Scientist: The surface this minibinder covers is a patch of strands and adjoining loops on the ASP external chaperone of Aeromonas sobria, where hydrophobic side chains lie among glutamates.

The target sequence is: QESVTMDGKQYSTIEVNGQTYLIPDNGSKKRVARSLDSKVPQQTLRRGDVLMQGAASPELTVSGTLLVEADDASAKALATRHGLNFKQSSGGIALLEAKPGTDLNAIATKLKSEGVNVQIELSGAEQQPK

The 72-residue starting binder is: SREAIVARRKRYIYDNLKKILFLMGKKEVRLEATRAYMLAMEYLETGEESVWYNFMYYFNAAVKKYEALLAQ

Folding the sequences together gives this model.
Amino acid sequence: QESVTMDGKQYSTIEVNGQTYLIPDNGSKKRVARSLDSKVPQQTLRRGDVLMQGAASPELTVSGTLLVEADDASAKALATRHGLNFKQSSGGIALLEAKPGTDLNAIATKLKSEGVNVQIELSGAEQQPK
Amino acid sequence: SREAIVARRKRYIYDNLKKILFLMGKKEVRLEATRAYMLAMEYLETGEESVWYNFMYYFNAAVKKYEALLAQ
């Protein structure tokens, strides 16, 4: 996936929930790039990461929660099997929280491969004073 | 006033509750609509501004996706 340039800045992109987002340059590139096993830059998606749908779009924050379609018993089993914390459920949708540092795209992919309908929760932009 | 904003937003939720529940019954948007419902109920209880923005994100996502499916 090619980088996007805006206002002289280059942004990496990442696919989340089947959509492409921009990753703001936040100075974390050195921490990820020090891994020798990052020959293919597989950008991880972690709790607290910030995404942009575009230059004019509000920022979104990765909450660390996965939304899964499952009843309570199935959701708790999924949580145990995948090292996630069951938070709550309503209407056949459960909230499973990932541990800090977990690659949420990787977990979502694994759940999808098991036939689970899942999305990574993105928190809507909080209005911050400019 | 802050109280007036919260009251308006609660009314918006009540005015749209049937639509939210309808969307929760549609497989293609069930995740988004159900999360919107959970956030709406939390907003009615707490009035927290961040909960409102998260509600609007998921409600708008459910509506947009459903409308796109109807246009196919």
């Amino acid at each position: 996936q090619e980088s996007v340039t805006m206002d002289g800045k280059q942004y990496s992109t990442i696919e989340v929930n089947g959509q492409t987002y921009l990753i703001p340059d936040n100075g974390s590139k050195k921490r990820v790039a020090r891994s020798l096993d990052s020959k293919v830059p597989q950008q991880t998606l972690r709790r607290g990461d910030v995404l942009m749908q575009g230059a004019a779009s509000p920022e979104l924050t990765v909450s660390g929660t996965l939304l899964v379609e499952a009843d309570d018993a199935s959701a708790k089993a999924l949580a145990t099997r995948h090292g996630l914390n069951f938070k709550q459920s309503s209407g056949g949708i459960a909230l499973l929280e990932a541990k800090p540092g977990t690659d949420l795209n990787a977990i979502a992919t694994k759940l999808k491969s098991e036939g689970v309908n899942v999305q990574i929760e993105l928190s809507g932009a909080e209005q911050q004073p400019k | 006033s802050r109280e007036a904003i919260v009251a308006r937003r609660k009314r918006y939720i009540y005015d749209n509750l049937k639509k939210i529940l309808f969307l929760m019954g549609k497989k293609e948007v069930r995740l988004e609509a159900t999360r919107a419902y959970m956030l709406a109920m939390e907003y009615l209880e707490t009035g927290e501004e961040s909960v409102w923005y998260n509600f609007m994100y998921y409600f708008n996502a459910a509506v947009k996706k459903y409308e796109a499916l109807l246009a196919q």

Colleague: Every structure and every effect on binding we discuss is computed, not measured. Binder helices 2 and 3 face that patch. Mutations are always in the binder, and the partners they touch are the target's. Each candidate is built on and compared with the incumbent, the best design so far.

Scientist: Take Thr34Phe/Arg35Trp, in helix 2. Thr34 rests on Ile93, while Arg35 lies across Leu67 and Leu95 and forms a salt bridge with Glu121. What happens?

Colleague: The modelled interface deteriorates sharply, and the binder has no reliable placement. Added bulk, lost charge or both could be responsible.

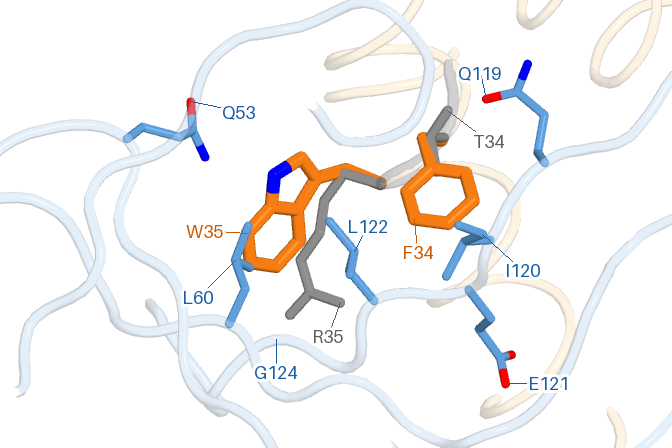
Thr34Phe/Arg35Trp, with the old binder overlaid on the new pose, old side chains gray, new ones orange, and target residues including Gln119 and Glu121 blue. In every panel, a dashed line is a polar contact in that particular model; the text follows the consensus of the predictions, so the two can differ.

Scientist: What about Arg35Phe/Tyr53Gln? It replaces that arginine and a helix 3 tyrosine touching Gln127.

Colleague: Again the deterioration is large, with no trustworthy pose. Phenylalanine cannot form the salt bridge, though either mutation may contribute.

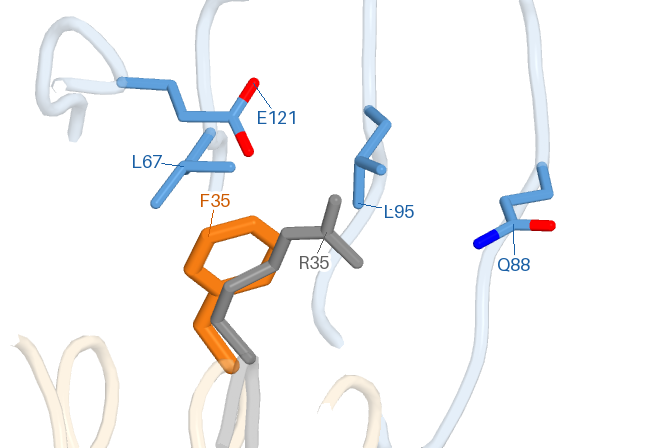
Arg35Phe near target Leu67, Leu95 and Glu121.

Scientist: And Leu31Ile/Tyr58Phe? Leu31, in helix 2, nestles among Leu67, Ile93, Asn117, Val118 and Gln119. Tyr58, in helix 3, contacts Leu67 and Glu121 and hydrogen-bonds to the Leu122 backbone.

Colleague: The modelled interface holds level. Isoleucine keeps those partners except Ile93, and phenylalanine trades the hydrogen bond for packing against Leu122. The ring may matter more than its hydroxyl.

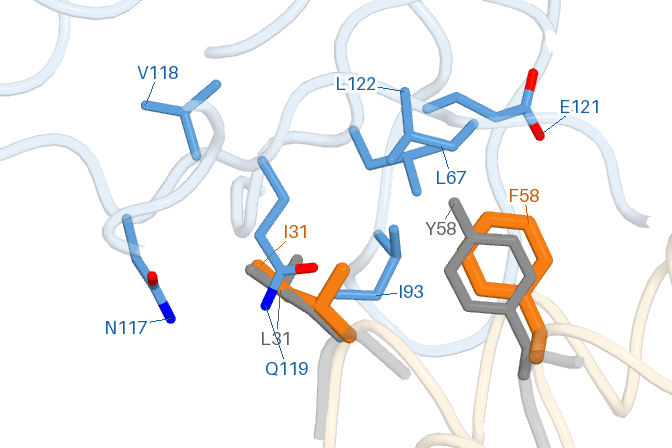
Leu31Ile/Tyr58Phe with target Leu67, Ile93 and Leu122.

Scientist: In helix 3, Ser50 touches Glu126, and Tyr53 touches Gln127. How does Ser50Asn/Tyr53Ser fare?

Colleague: Much like the incumbent. Asn50 meets Ala125, Ser53 has no lasting partner, and binder Asn54 adds hydrogen bonds to Ser123 and the Ala125 backbone. This target loop seems accommodating.

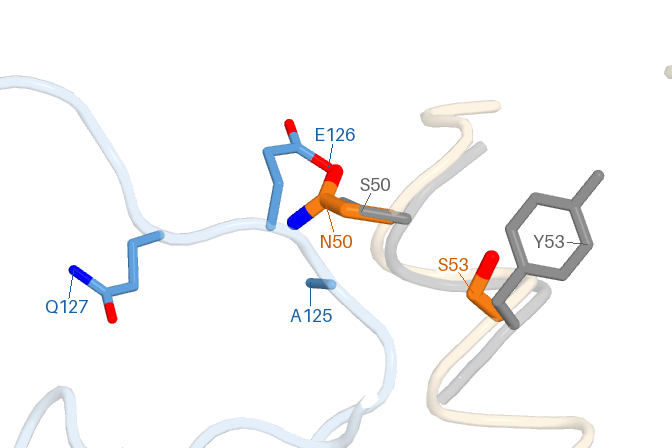
Ser50Asn/Tyr53Ser beside target Ala125, Glu126 and Gln127.

Scientist: Arg30Asn/Leu31Tyr changes the nestled leucine and its neighbour, which forms a salt bridge with Glu69. What follows?

Colleague: A severe deterioration, leaving the binder's position uncertain. Tyrosine may crowd the site, and asparagine lacks the charge, but their effects cannot be separated.

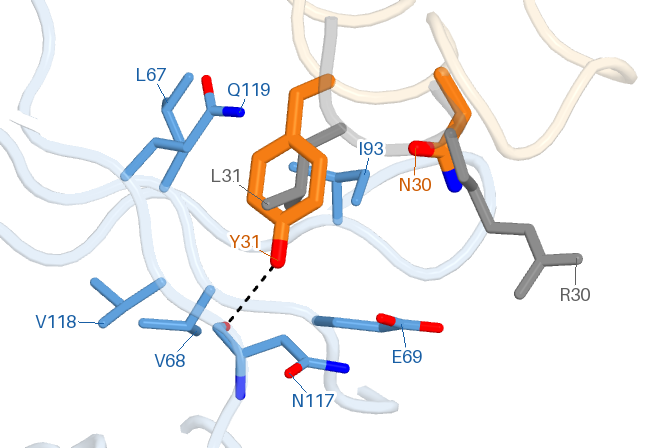
Arg30Asn/Leu31Tyr with target Leu67, Glu69 and Ile93.

Scientist: Leu31 and Arg35 both cover target Leu67. What does Leu31Ser/Arg35Ile do?

Colleague: The modelled interface deteriorates greatly, and no dependable pose emerges. Plausibly, it cannot spare hydrophobic packing and a salt bridge together.

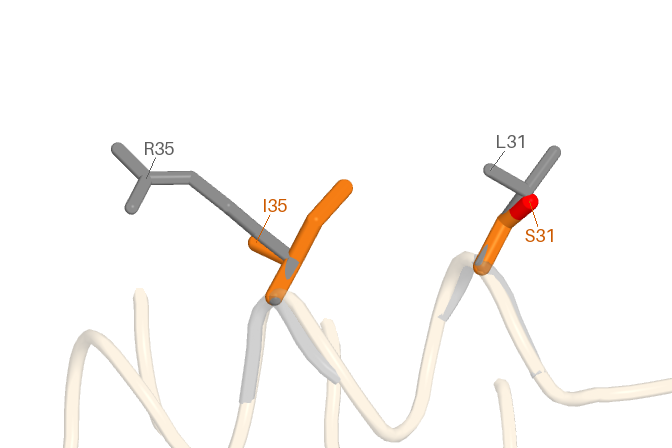
Leu31Ser/Arg35Ile, with the old binder overlaid on the new pose and no target residue near enough to draw.

Scientist: And Thr34Phe/Trp52Phe? Thr34 sits against Ile93, while Trp52, in helix 3, has no regular partner.

Colleague: The modelled interface deteriorates. Phe34 reaches Gly91 and Ile93, Phe52 stays unengaged, and helix 1 picks up the target's tail. However, binder Met38 loses Gln88 and Ser90, suggesting that the new ring at 34 displaces helix 2.

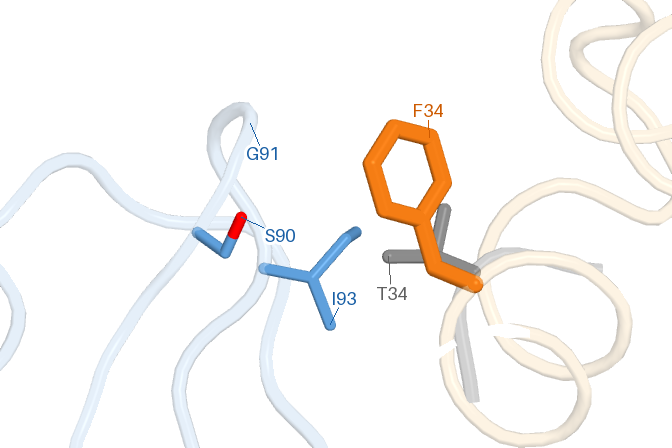
Thr34Phe beside target Ser90, Gly91 and Ile93.

Scientist: Leu31Thr/Tyr58Leu changes another pair that touches target Leu67. How does it compare?

Colleague: It brings a deterioration. Thr31 keeps Leu67 and Gln119 and hydrogen-bonds to Glu69, but binder Arg30 loses its salt bridge. Leu58 only grazes Glu121. Both replacements probably fill their sites poorly.

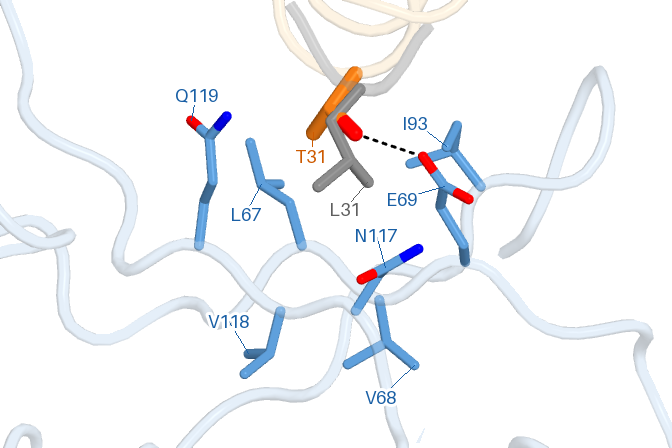
Leu31Thr with target Leu67, Glu69 and Gln119.

Scientist: What of Leu31Ile/Asn54Asp? Leu31 occupies the hollow by Leu67, and Asn54 touches Ser123 and hydrogen-bonds to the Gly124 backbone.

Colleague: The modelled interface improves greatly, and this candidate replaces the start as incumbent. Both new residues keep the old contacts, and binder Thr34 adds Gly91. That hardly explains so large a gain, and neither mutation can take sole credit.

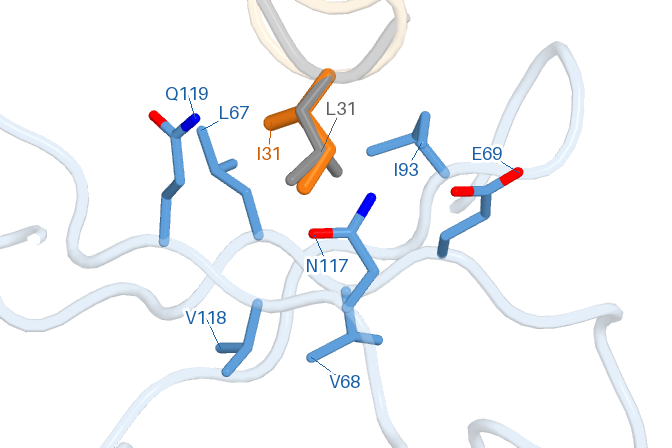
Leu31Ile among target Leu67, Ile93 and Val118.

Scientist: Ile5Arg/Glu49Ala changes residues in helices 1 and 3 that have no persistent target contact. Any effect?

Colleague: Essentially none. Neither replacement engages the target, which may be why, although binder Glu32 and Tyr53 gain some packing.

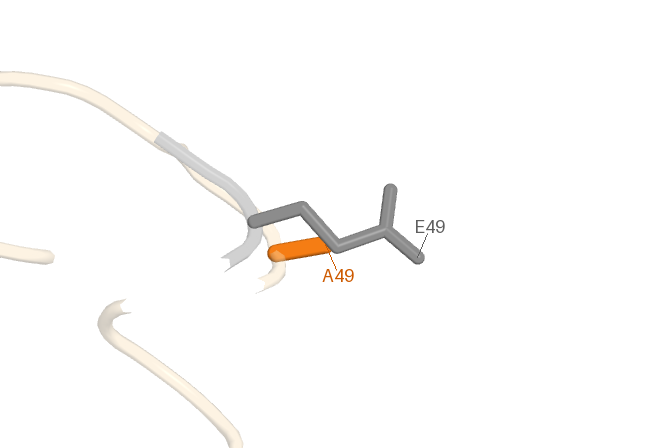
Glu49Ala, with no target residue close enough to show.

Scientist: And Ile5Arg/Arg30Lys, changing that unengaged isoleucine and the arginine paired with Glu69?

Colleague: The modelled interface improves slightly, so both mutations carry forward. Lys30 keeps the salt bridge and also lies against Glu69, while Arg5 stays unengaged. Lysine may fit a little better, though it is not tested alone.

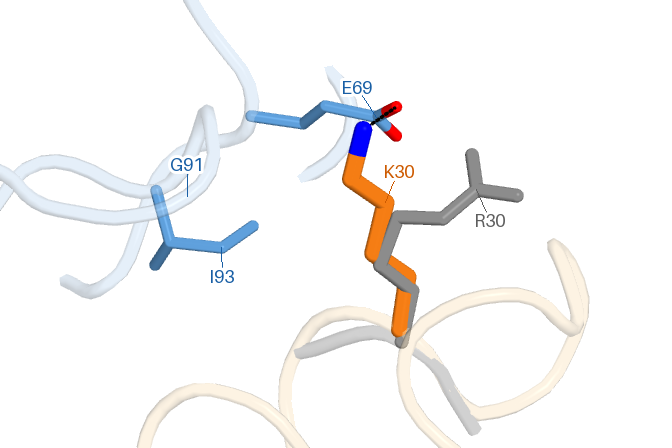
Arg30Lys with target Glu69, Gly91 and Ile93.

Scientist: Arg35Asn/Met38Gln replaces the partner of target Glu121 and a helix 2 methionine lying on Gln88, Ser90 and Leu95. What results?

Colleague: A steep deterioration, without a credible pose. Neutral polar side chains probably replace neither the charge nor the cover over target Leu95.

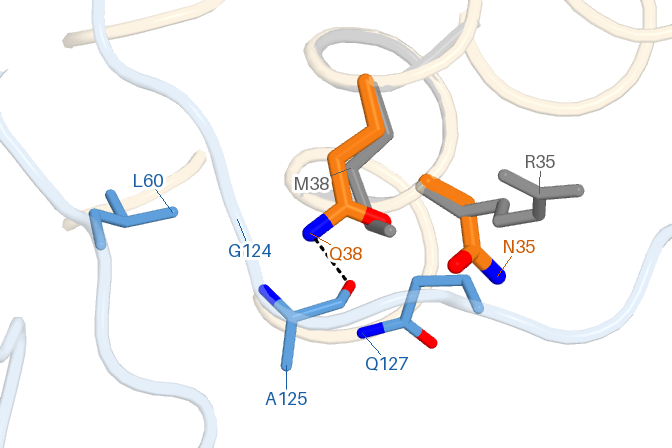
Arg35Asn/Met38Gln, with the old binder overlaid on the new pose, near target Leu60, Gly124 and Gln127.

Scientist: How about Lys18Glu/Asp54Asn? Lys18, in helix 1, has no stable partner, and Asp54 meets Ser123 and Gly124.

Colleague: The modelled interface is about as good as before. Glu18 stays unengaged, Asn54 keeps the loop contacts, and binder Tyr57 gains a hydrogen bond to target Tyr21. The incumbent retains Asp54, but its charge looks dispensable.

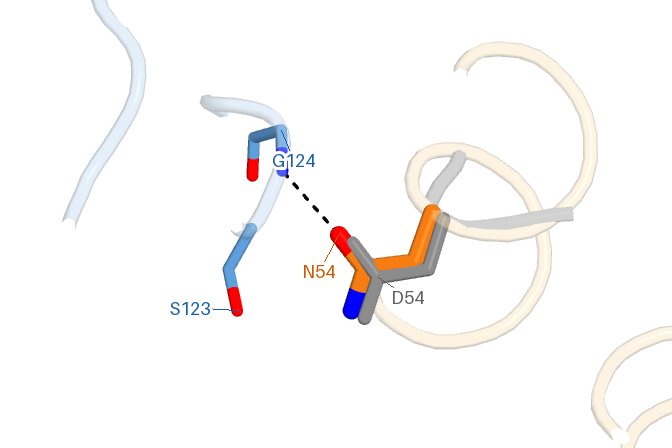
Asp54Asn beside target Ser123 and Gly124.

Scientist: And Ile31Val/Tyr58Leu? Ile31 fills the hollow, and Tyr58 spans Leu67, Glu121 and Leu122.

Colleague: Here the modelled interface deteriorates badly. Val31 loses Asn117 and Val118, Leu58 merely brushes Glu121, and binder Glu32 loses its hydrogen bond to Gln119. Smaller side chains again seem to leave gaps.

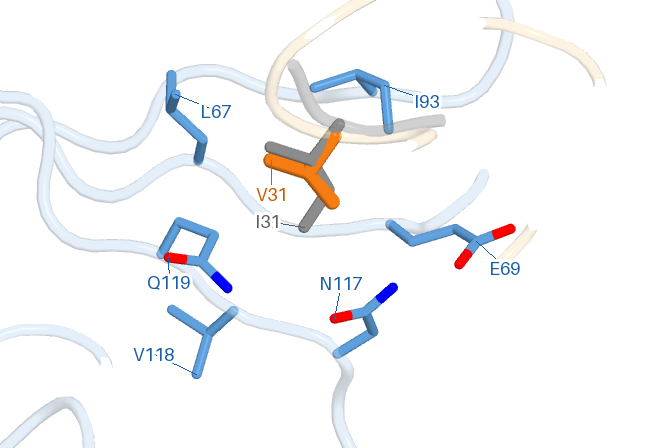
Ile31Val with target Leu67, Asn117 and Val118.

Scientist: Arg35 pairs with Glu121, and Tyr53 now lies along Glu126 and Gln127. What does Arg35Tyr/Tyr53Asp give?

Colleague: A large deterioration. Tyr35 keeps the leucine contacts and hydrogen-bonds to Glu121, while Asp53 scarcely reaches Ala125. Binder Lys30 loses its salt bridge, and binder Asp54 sits near target Glu121. A more negative binder probably suits this acidic surface poorly.

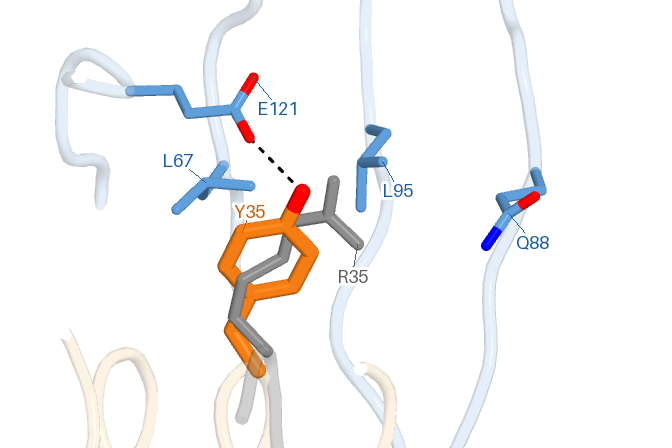
Arg35Tyr among target Leu67, Leu95 and Glu121.

Scientist: What about Glu49Ala/Ser50Gln? In the incumbent, neither residue consistently touches the target.

Colleague: The modelled interface improves, making this the new incumbent. Gln50 hydrogen-bonds to Ser123 and the Gly124 backbone, and binder Asp54 adds a hydrogen bond to Ser123. Glutamine's reach is a plausible reason, though the unengaged Ala49 may contribute.

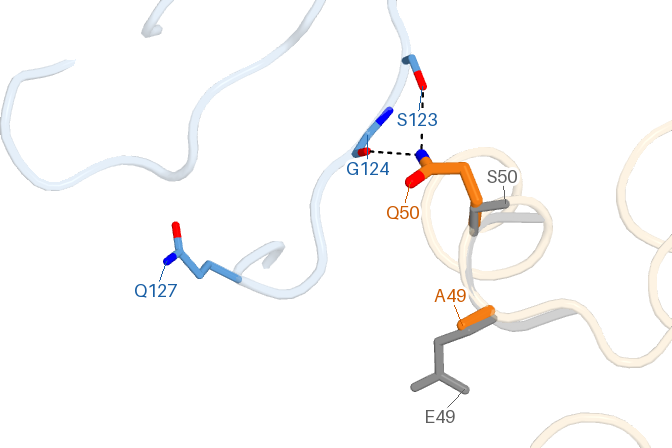
Glu49Ala/Ser50Gln near target Ser123, Gly124 and Gln127.

Scientist: And Tyr57Leu/Tyr58Trp? Tyr57 covers Leu60 and Leu122, and Tyr58 hydrogen-bonds to the Leu122 backbone.

Colleague: There is no appreciable change, so the incumbent stays. Leu57 keeps both leucines and adds Ser123 and Gly124. Trp58 preserves tyrosine's contacts, probably because it too is aromatic and can donate a hydrogen bond.

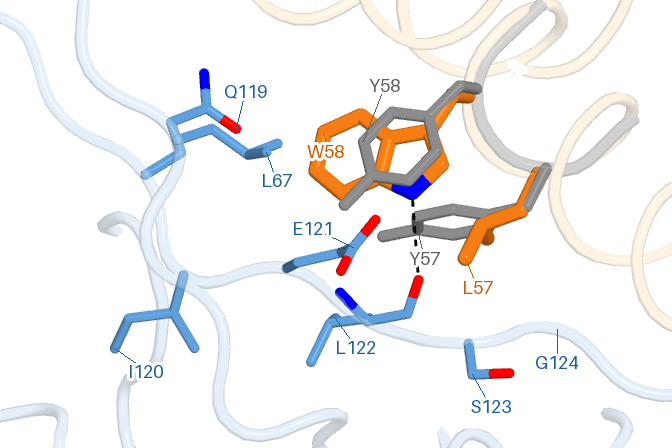
Tyr57Leu/Tyr58Trp with target Leu67, Glu121 and Leu122.

Scientist: Which design ranks best overall?

Colleague: The one carrying Ile5Arg/Arg30Lys/Leu31Ile/Glu49Ala/Ser50Gln/Asn54Asp. Its interface is confidently modelled and much improved over the start.

Its sequence is: SREARVARRKRYIYDNLKKILFLMGKKEVKIEATRAYMLAMEYLETGEAQVWYDFMYYFNAAVKKYEALLAQ

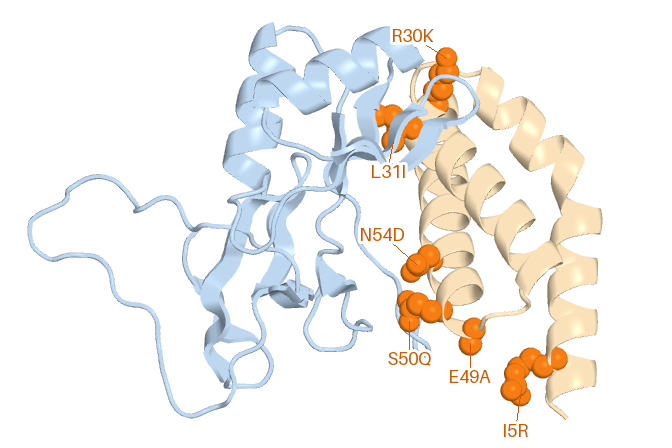
The final complex, with the target pale blue, the binder pale orange, and side chains differing from the start as orange spheres.

Scientist: So what does this target want from a binder?

Colleague: On helix 2, the predictions favor isoleucine or leucine at 31, filling the hollow by target Leu67 and Ile93. Positive charges flank it: lysine or arginine at 30 for Glu69, and arginine at 35 for Glu121. Binder Glu32 hydrogen-bonds to Gln119, a compact Thr34 fits against Ile93, and Met38 covers Leu95.

On helix 3, they favor an aromatic residue at 58, hydrophobic packing at 57, and hydrogen bonding to target Ser123 and Gly124 from glutamine at 50 and aspartate or asparagine at 54.

Because the mutations come in pairs, individual preferences remain inferences. Still, the predictions argue against replacing Arg35, putting small, polar or aromatic residues at 31, adding a ring at 34, or shrinking 58 to leucine.